User: The target is a DUF4406 domain-containing protein, and I have an 89-residue minibinder for it.

Target sequence: MNIYISGPIEGVDNYREKFERAKRIIEKGENKVINPAGLDLYGLTREQILNLDLVLLNLCDTIYMLKGWESSCGANREFGYALAKGMDIMFERDE

Starting binder: MKRVSKEEVLRRLRELRRRIKELIEELEEEGDKFDISYYRFAKRLLEILEQIADIVESMSDDEVEKYRDAFEEIEELVNLFIRKARRRR

Folding the sequences together gives this model.
Amino acid sequence: MNIYISGPIEGVDNYREKFERAKRIIEKGENKVINPAGLDLYGLTREQILNLDLVLLNLCDTIYMLKGWESSCGANREFGYALAKGMDIMFERDE
Amino acid sequence: MKRVSKEEVLRRLRELRRRIKELIEELEEEGDKFDISYYRFAKRLLEILEQIADIVESMSDDEVEKYRDAFEEIEELVNLFIRKARRRR
């Protein structure tokens, strides 16, 4: 599977670590992963960053939703796009 | 016809990665004018391009052609970032 990691970034102190932890878990299978965390607004406009994220999502067949995604505007947008594209959807477990 | 092959996409991704590596070296040599934000973003882009290449390696030529517009958009955005980073001096 080609898996895109989606989750909250704004207001999350250790968001990069949470995305990297998910990446390591996913890679234990025979999966390819795109971790978009750390693509901030520097150098490109917000619109260009959002477009880049959607392009990256388009290269994947599965979206992996991190805990707390329901309250994140960016994650919700990616979730809606994934549904419309017919992607498989996975959710991060509690443990 | 004008179909993009897997090999051609991988070649273009390698070239983009080379250009980003070159930019990173330029940024590292700026001394006190060093801009951490551009540097961090450039390094992150390089990691993303490597991740994209890994995905493309597992594709067929038909799958690669399906994503032609995505690869072109990625190339345009990476090149735009490089130009902005160099112009900011």

What is the site like?

Expert: It spans a strand around target I34, a loop from N35 to L44, and a helix carrying hydrophobic L52, V55, L56 and L59. Binder helices 2 and 3 lie against it. All structures and outcomes here are computed predictions rather than measurements.

User: Binder Y38 touches target G43, I48 touches L39 and L56, and Y67 touches N58 and L59. What verdict would you give Y38K/I48Y/Y67W?

Expert: Strongly unfavourable; predicted binding falls, and the starting design remains the current lead. No reliable bound arrangement emerges. Tyrosine may crowd the target's leucines, but the three substitutions cannot be separated.

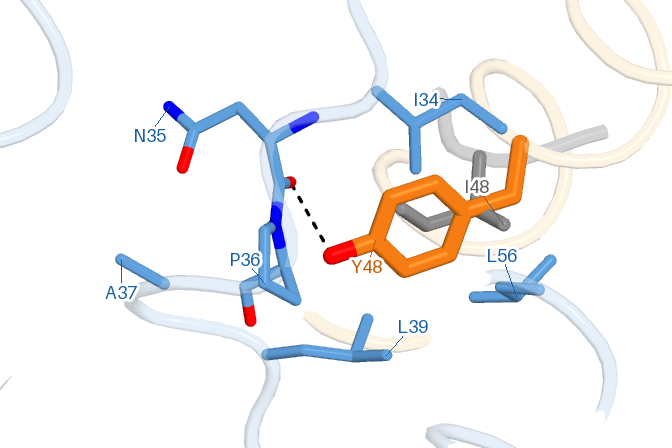
I48Y near target L39 and L56, with the old side chain gray, the new one orange and target residues blue. In every panel, a dashed line is a polar contact in that particular model; the text counts only contacts that most of the models share.

User: Binder F41 rests on target L39, L44 and I49, while K2 and E25 have no steady contact. Would K2H/E25R/F41R give me a better binder?

Expert: Yes, a far better one in prediction, and it becomes the current lead. R41 forms a salt bridge and a backbone hydrogen bond with target D40 and lies against L41. Binder L45 now reaches target L39 and L41, and Y38 shifts to target Y42. Engaging this loop plausibly helps, though H2 and R25, still without contacts, may contribute.

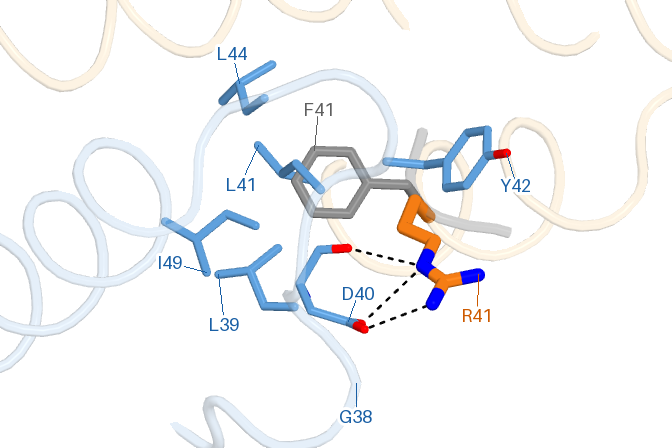
F41R beside target L39, D40, L41 and L44.

User: With binder Y38 now against target Y42, how does Y38V affect recognition?

Expert: Predicted recognition improves, so V38 is carried forward. Valine keeps the Y42 contact, and binder F81 and K84 also reach that ring, while S37 leaves it. The smaller side chain may let helix 3 settle around the target's tyrosine.

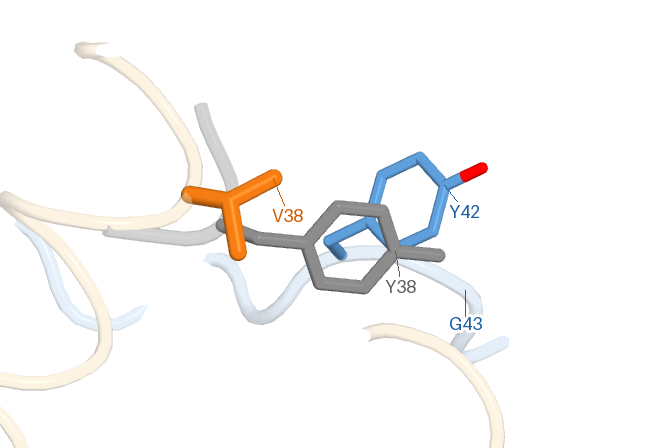
Y38V beside target Y42 and G43.

User: Binder E15, in helix 1, has no steady target contact. Is E15L a gain or a loss?

Expert: Seemingly neither; modelled binding is about the same, and E15 stays. Leucine finds no partner on the target either.

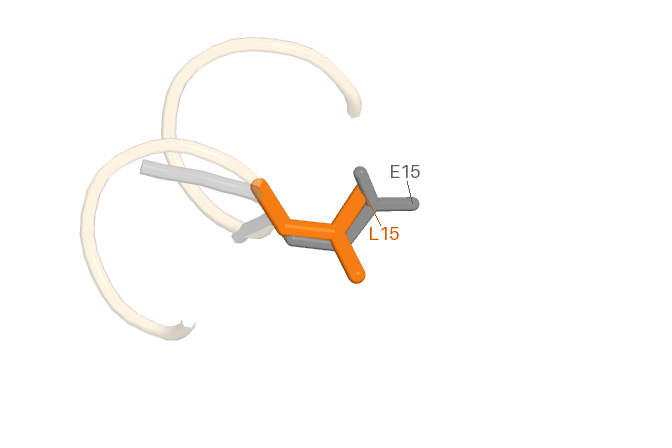
E15L, with no target residue close enough to draw.

User: Binder R41 engages target D40 and L41, Q51 touches I34 and the N35 backbone, and E26 has no partner. Does E26I/R41M/Q51E improve affinity?

Expert: Yes, predicted affinity improves, making this variant the current lead. M41 lies along target D40, L41 and Y42, giving up the salt bridge but removing a positive charge near target R16. E51 keeps glutamine's contacts and adds target V33 and a salt bridge with K23. I26 makes no steady contact. Better charge matching is a likely reason, although no substitution is isolated.

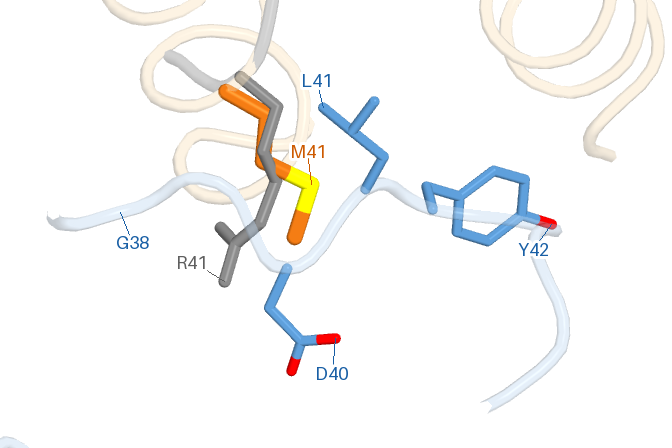
R41M beside target D40, L41 and Y42.

User: Binder D54 grazes target K32, I55 rests on N2, K32 and I34, and E75 has no steady contact. What is your verdict on D54S/I55V/E75R?

Expert: Unfavourable; predicted binding goes down, and the current lead stands. S54 hydrogen-bonds to target K32, but V55 no longer reaches that lysine, and R75 gains nothing. Reduced packing or the loss of negative charge near K32 may outweigh the new bond.

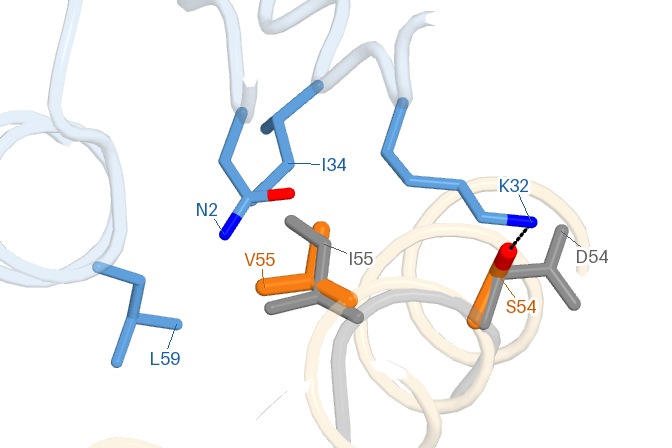
I55V and D54S near target N2, K32 and I34.

User: Binder F81 sits against target L41 and Y42. Would ordering F81D give me a better binder?

Expert: No, it is predicted to be far worse, so F81 stays. Aspartate hydrogen-bonds to the backbone of target Y42 and G43 and touches L41 and L44, while binder I48 loses target N35 and P36. Those bonds probably cannot repay the cost of placing a charge among leucines.

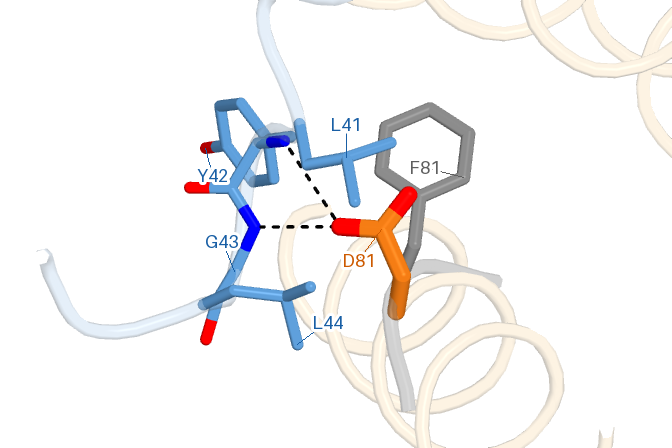
F81D among target L41, Y42, G43 and L44.

User: Binder E15 and L23 lack steady target contacts, while I55 meets target N2, K32 and I34. What does E15L/L23Q/I55V do to recognition?

Expert: Modelled recognition suffers greatly, and the variant is dropped. V55 again loses target K32, and neither L15 nor Q23 engages the target. Since E15L alone is neutral on an earlier lead, suspicion falls on the shorter valine and on Q23, which might disturb the binder's own packing.

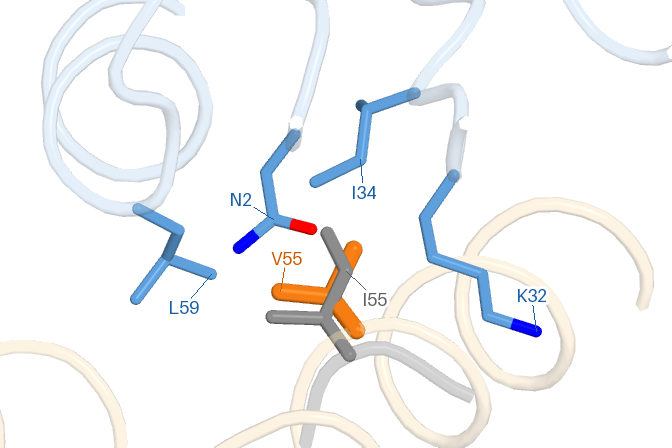
I55V near target N2, K32 and I34.

User: Binder M1 has no regular partner on the target. Is M1S a gain or a loss?

Expert: A wash for predicted binding, so M1 remains. Serine at this chain end also stays out of the interface.

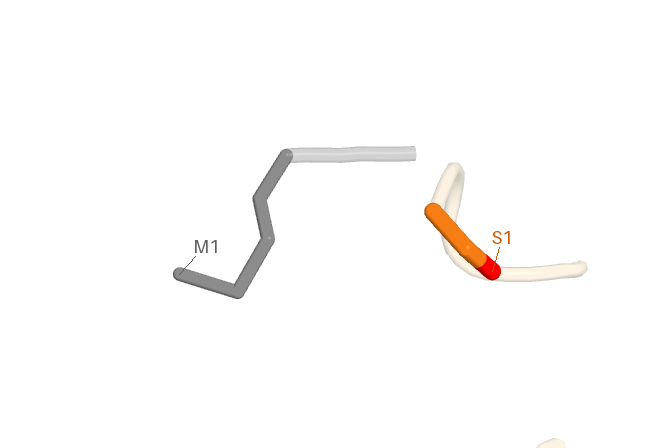
M1S, with the old binder laid onto the new pose and no target residue close enough to draw.

User: Binder L45 touches target L41. Does L45F improve affinity?

Expert: No, computed affinity drops sharply, and L45 is kept. Phenylalanine meets target L39 and L52 instead, while binder F81 loses target L41 and K84 loses Y42. The larger ring seems to disrupt the fit around the loop.

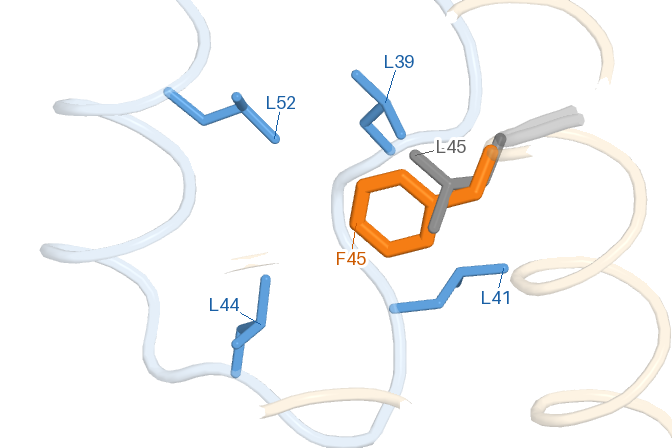
L45F among target L39, L41, L44 and L52.

User: Binder F71 leans on target L59. How would you judge F71L?

Expert: Very unfavourable; predicted binding falls steeply, so F71 stays. Leucine still touches L59, and the scattered shifts elsewhere do not readily explain the loss. The ring might help support the binder's helices.

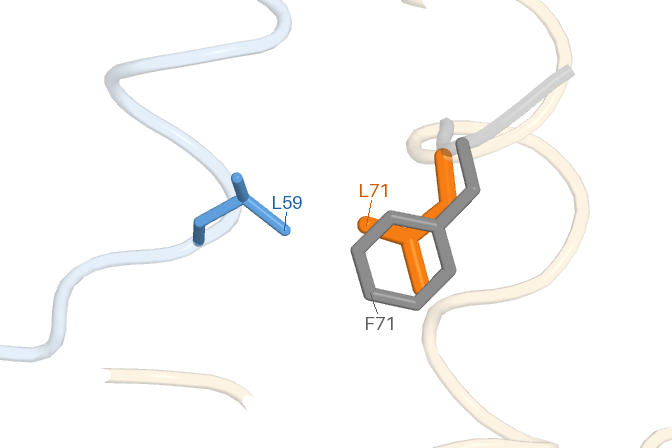
F71L beside target L59.

User: Binder S37 and E75 have no steady contacts in the current lead, and L45 meets target L41. Would S37D/L45F/E75R be a better binder?

Expert: No, a much worse one is expected, and it is set aside. F45 touches only target L52, D37 and R75 find no partners, and binder F81 and K84 again lose target L41 and Y42, respectively. This resembles L45F alone, which could account for the decline.

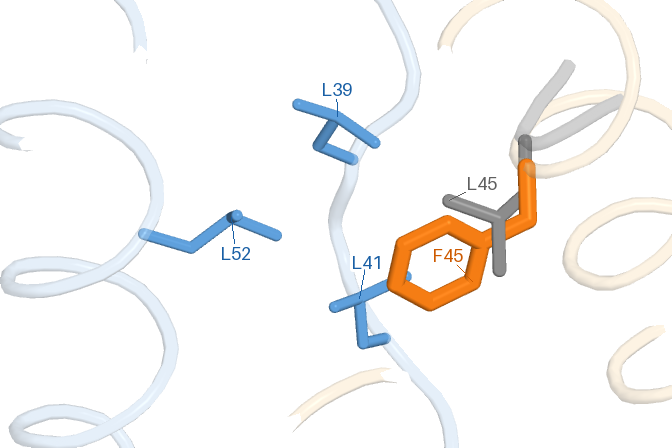
L45F near target L39, L41 and L52.

User: Binder R44 hydrogen-bonds to the backbone of target N35 and A37, I52 touches L56 and L59, and R88 touches Y42. How does R44H/I52A/R88L affect recognition?

Expert: Predicted recognition suffers badly, leaving the current lead in place. The binder has no dependable placement, so new contacts are unknown. Histidine lacks arginine's reach and alanine offers less hydrophobic surface; either could matter, as could R88L.

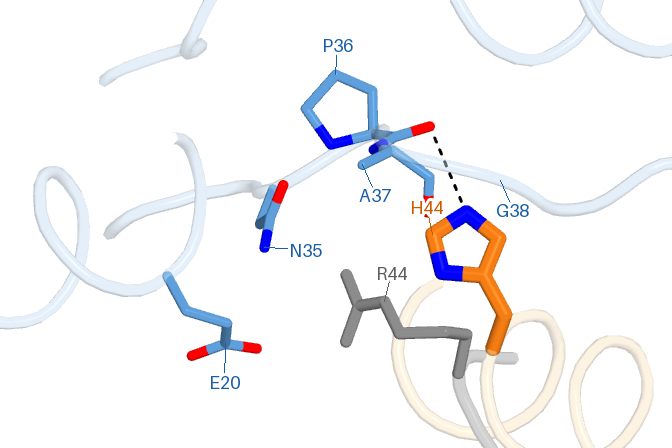
R44H near target N35, P36 and A37.

User: Binder E73 and I74 both touch target V55, and F81 touches L41 and Y42. Is E73N/I74M/F81W a gain or a loss?

Expert: A large predicted loss, so none is adopted. N73 only brushes target N51 and V55, and M74 moves to L52. W81 adds target L44 and a hydrogen bond to the Y42 backbone, but binder M41 loses Y42. Weaker coverage of V55 or crowding at the loop may be responsible.

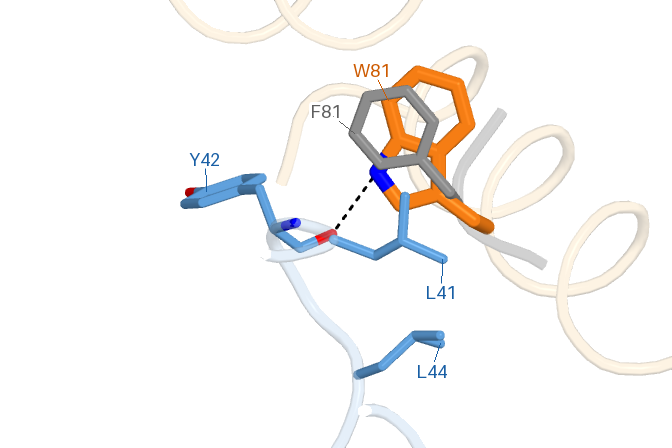
F81W beside target L41, Y42 and L44.

User: Given that binder I74 rests on target V55, does I74F improve affinity?

Expert: No, predicted affinity drops, and I74 stays. Phenylalanine reaches target L52, V55 and L56, yet binder I48 loses target N35. The added bulk may shift the helices, so touching more residues need not mean fitting better.

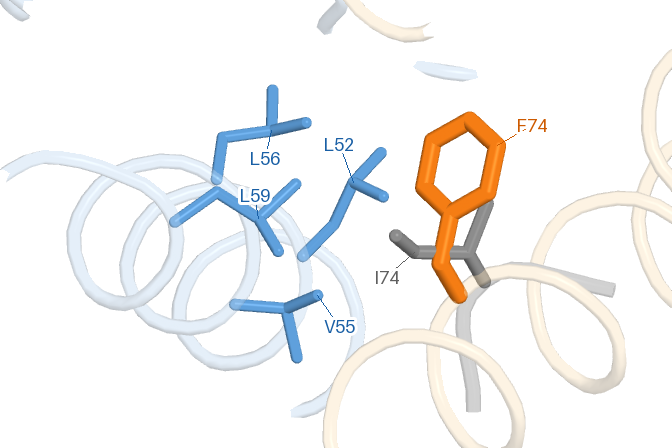
I74F against target L52, V55 and L56.

User: Binder E22 makes no lasting target contact. What verdict would you give E22L?

Expert: Neutral; predicted binding is flat, and the current lead is unchanged. Leucine at this helix 1 position likewise stays off the target.

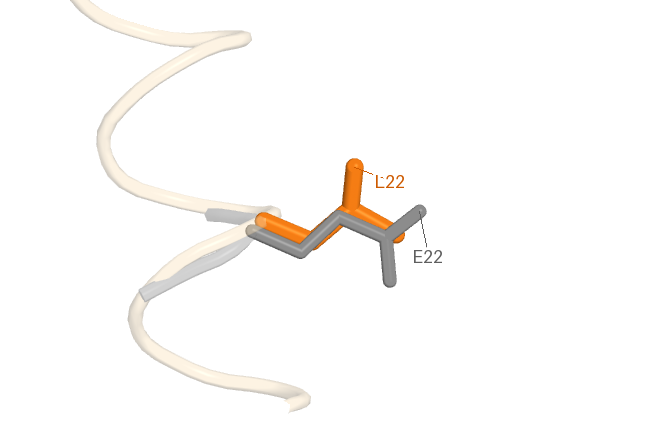
E22L, with no target residue near enough to show.

User: Binder E51 engages target K23 and V33 through N35, E73 touches V55, and F81 touches L41 and Y42. Would ordering E51D/E73W/F81M get me a better binder?

Expert: No, the prediction is far worse, and the variant is discarded. No convincing complex forms in the model. Aspartate may be too short for glutamate's polar contacts, though the bulky W73 or the missing F81 ring could also be to blame.

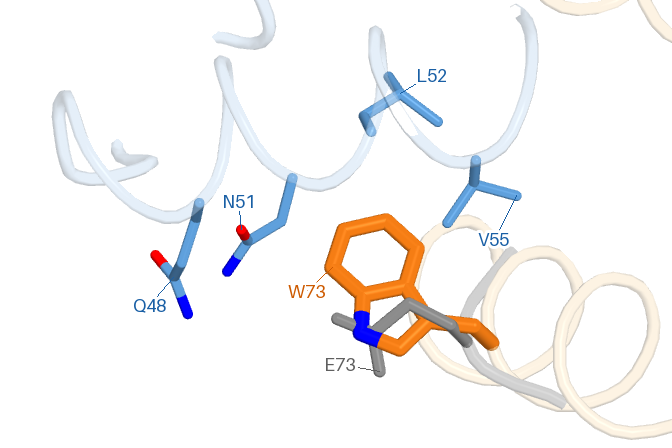
E73W near target Q48, N51, L52 and V55.

User: Binder E51 pairs with target K23 and the N35 backbone, I74 meets V55, and L77 meets L44, Q48 and L52. What is the effect of E51D/I74Q/L77D on recognition?

Expert: Computed recognition suffers severely, so the current lead holds. There is no trustworthy pose to inspect. Polar side chains facing the target's hydrophobic helix are a plausible cause, but E51D may share responsibility.

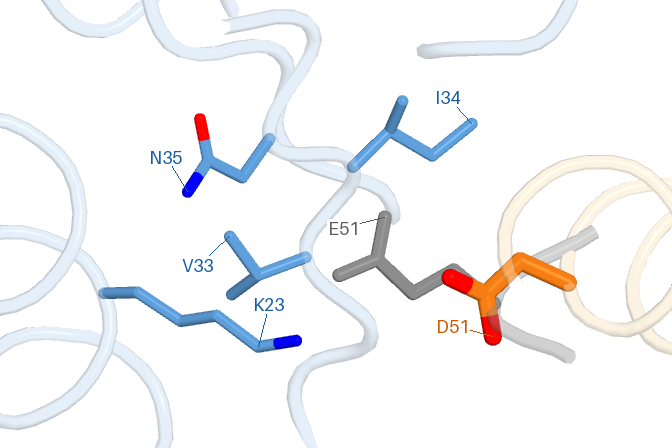
E51D near target K23, V33, I34 and N35.

User: Which design is best overall, and what does this target want from a binder?

Expert: The best carries K2H/E25R/E26I/Y38V/F41M/Q51E and is predicted to bind far better than the start, with a confidently modelled interface.

Its sequence is: MHRVSKEEVLRRLRELRRRIKELIRILEEEGDKFDISVYRMAKRLLEILEEIADIVESMSDDEVEKYRDAFEEIEELVNLFIRKARRRR

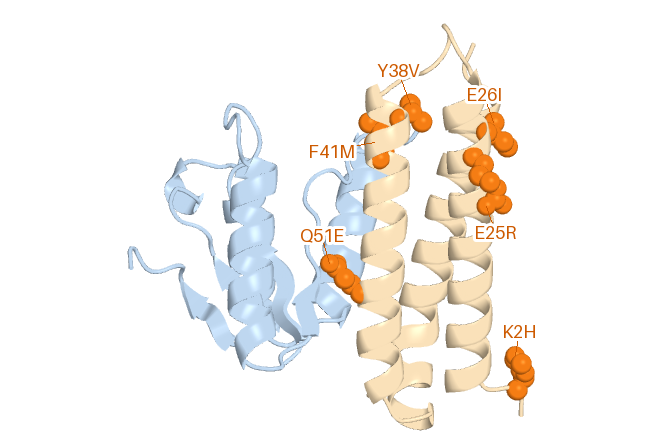
The final complex, with the target pale blue, the binder pale orange and side chains that differ from the start as orange spheres.

Around target L41 and Y42, the predictions favour closely fitting nonpolar side chains: compact V38, flexible M41, leucine at 45 and aromatic F81. Polar binder residues suit places where they have partners, with R44 reaching the backbone of target N35 and A37, and E51 pairing with K23. Binder I48, I52, F71, I74 and L77 cover the target's hydrophobic helix, while I55 covers the strands. Support for M41 and E51 comes from a combined variant, whereas positions 38, 45, 71, 74 and 81 each have single-substitution evidence.

The predictions argue against phenylalanine at binder positions 45 or 74, leucine at 71 and aspartate at 81. Less directly, they discourage shortening R44, E51, I52 or I55, or making the hydrophobic face polar. Single substitutions away from the interface, at 1, 15 and 22, make little predicted difference.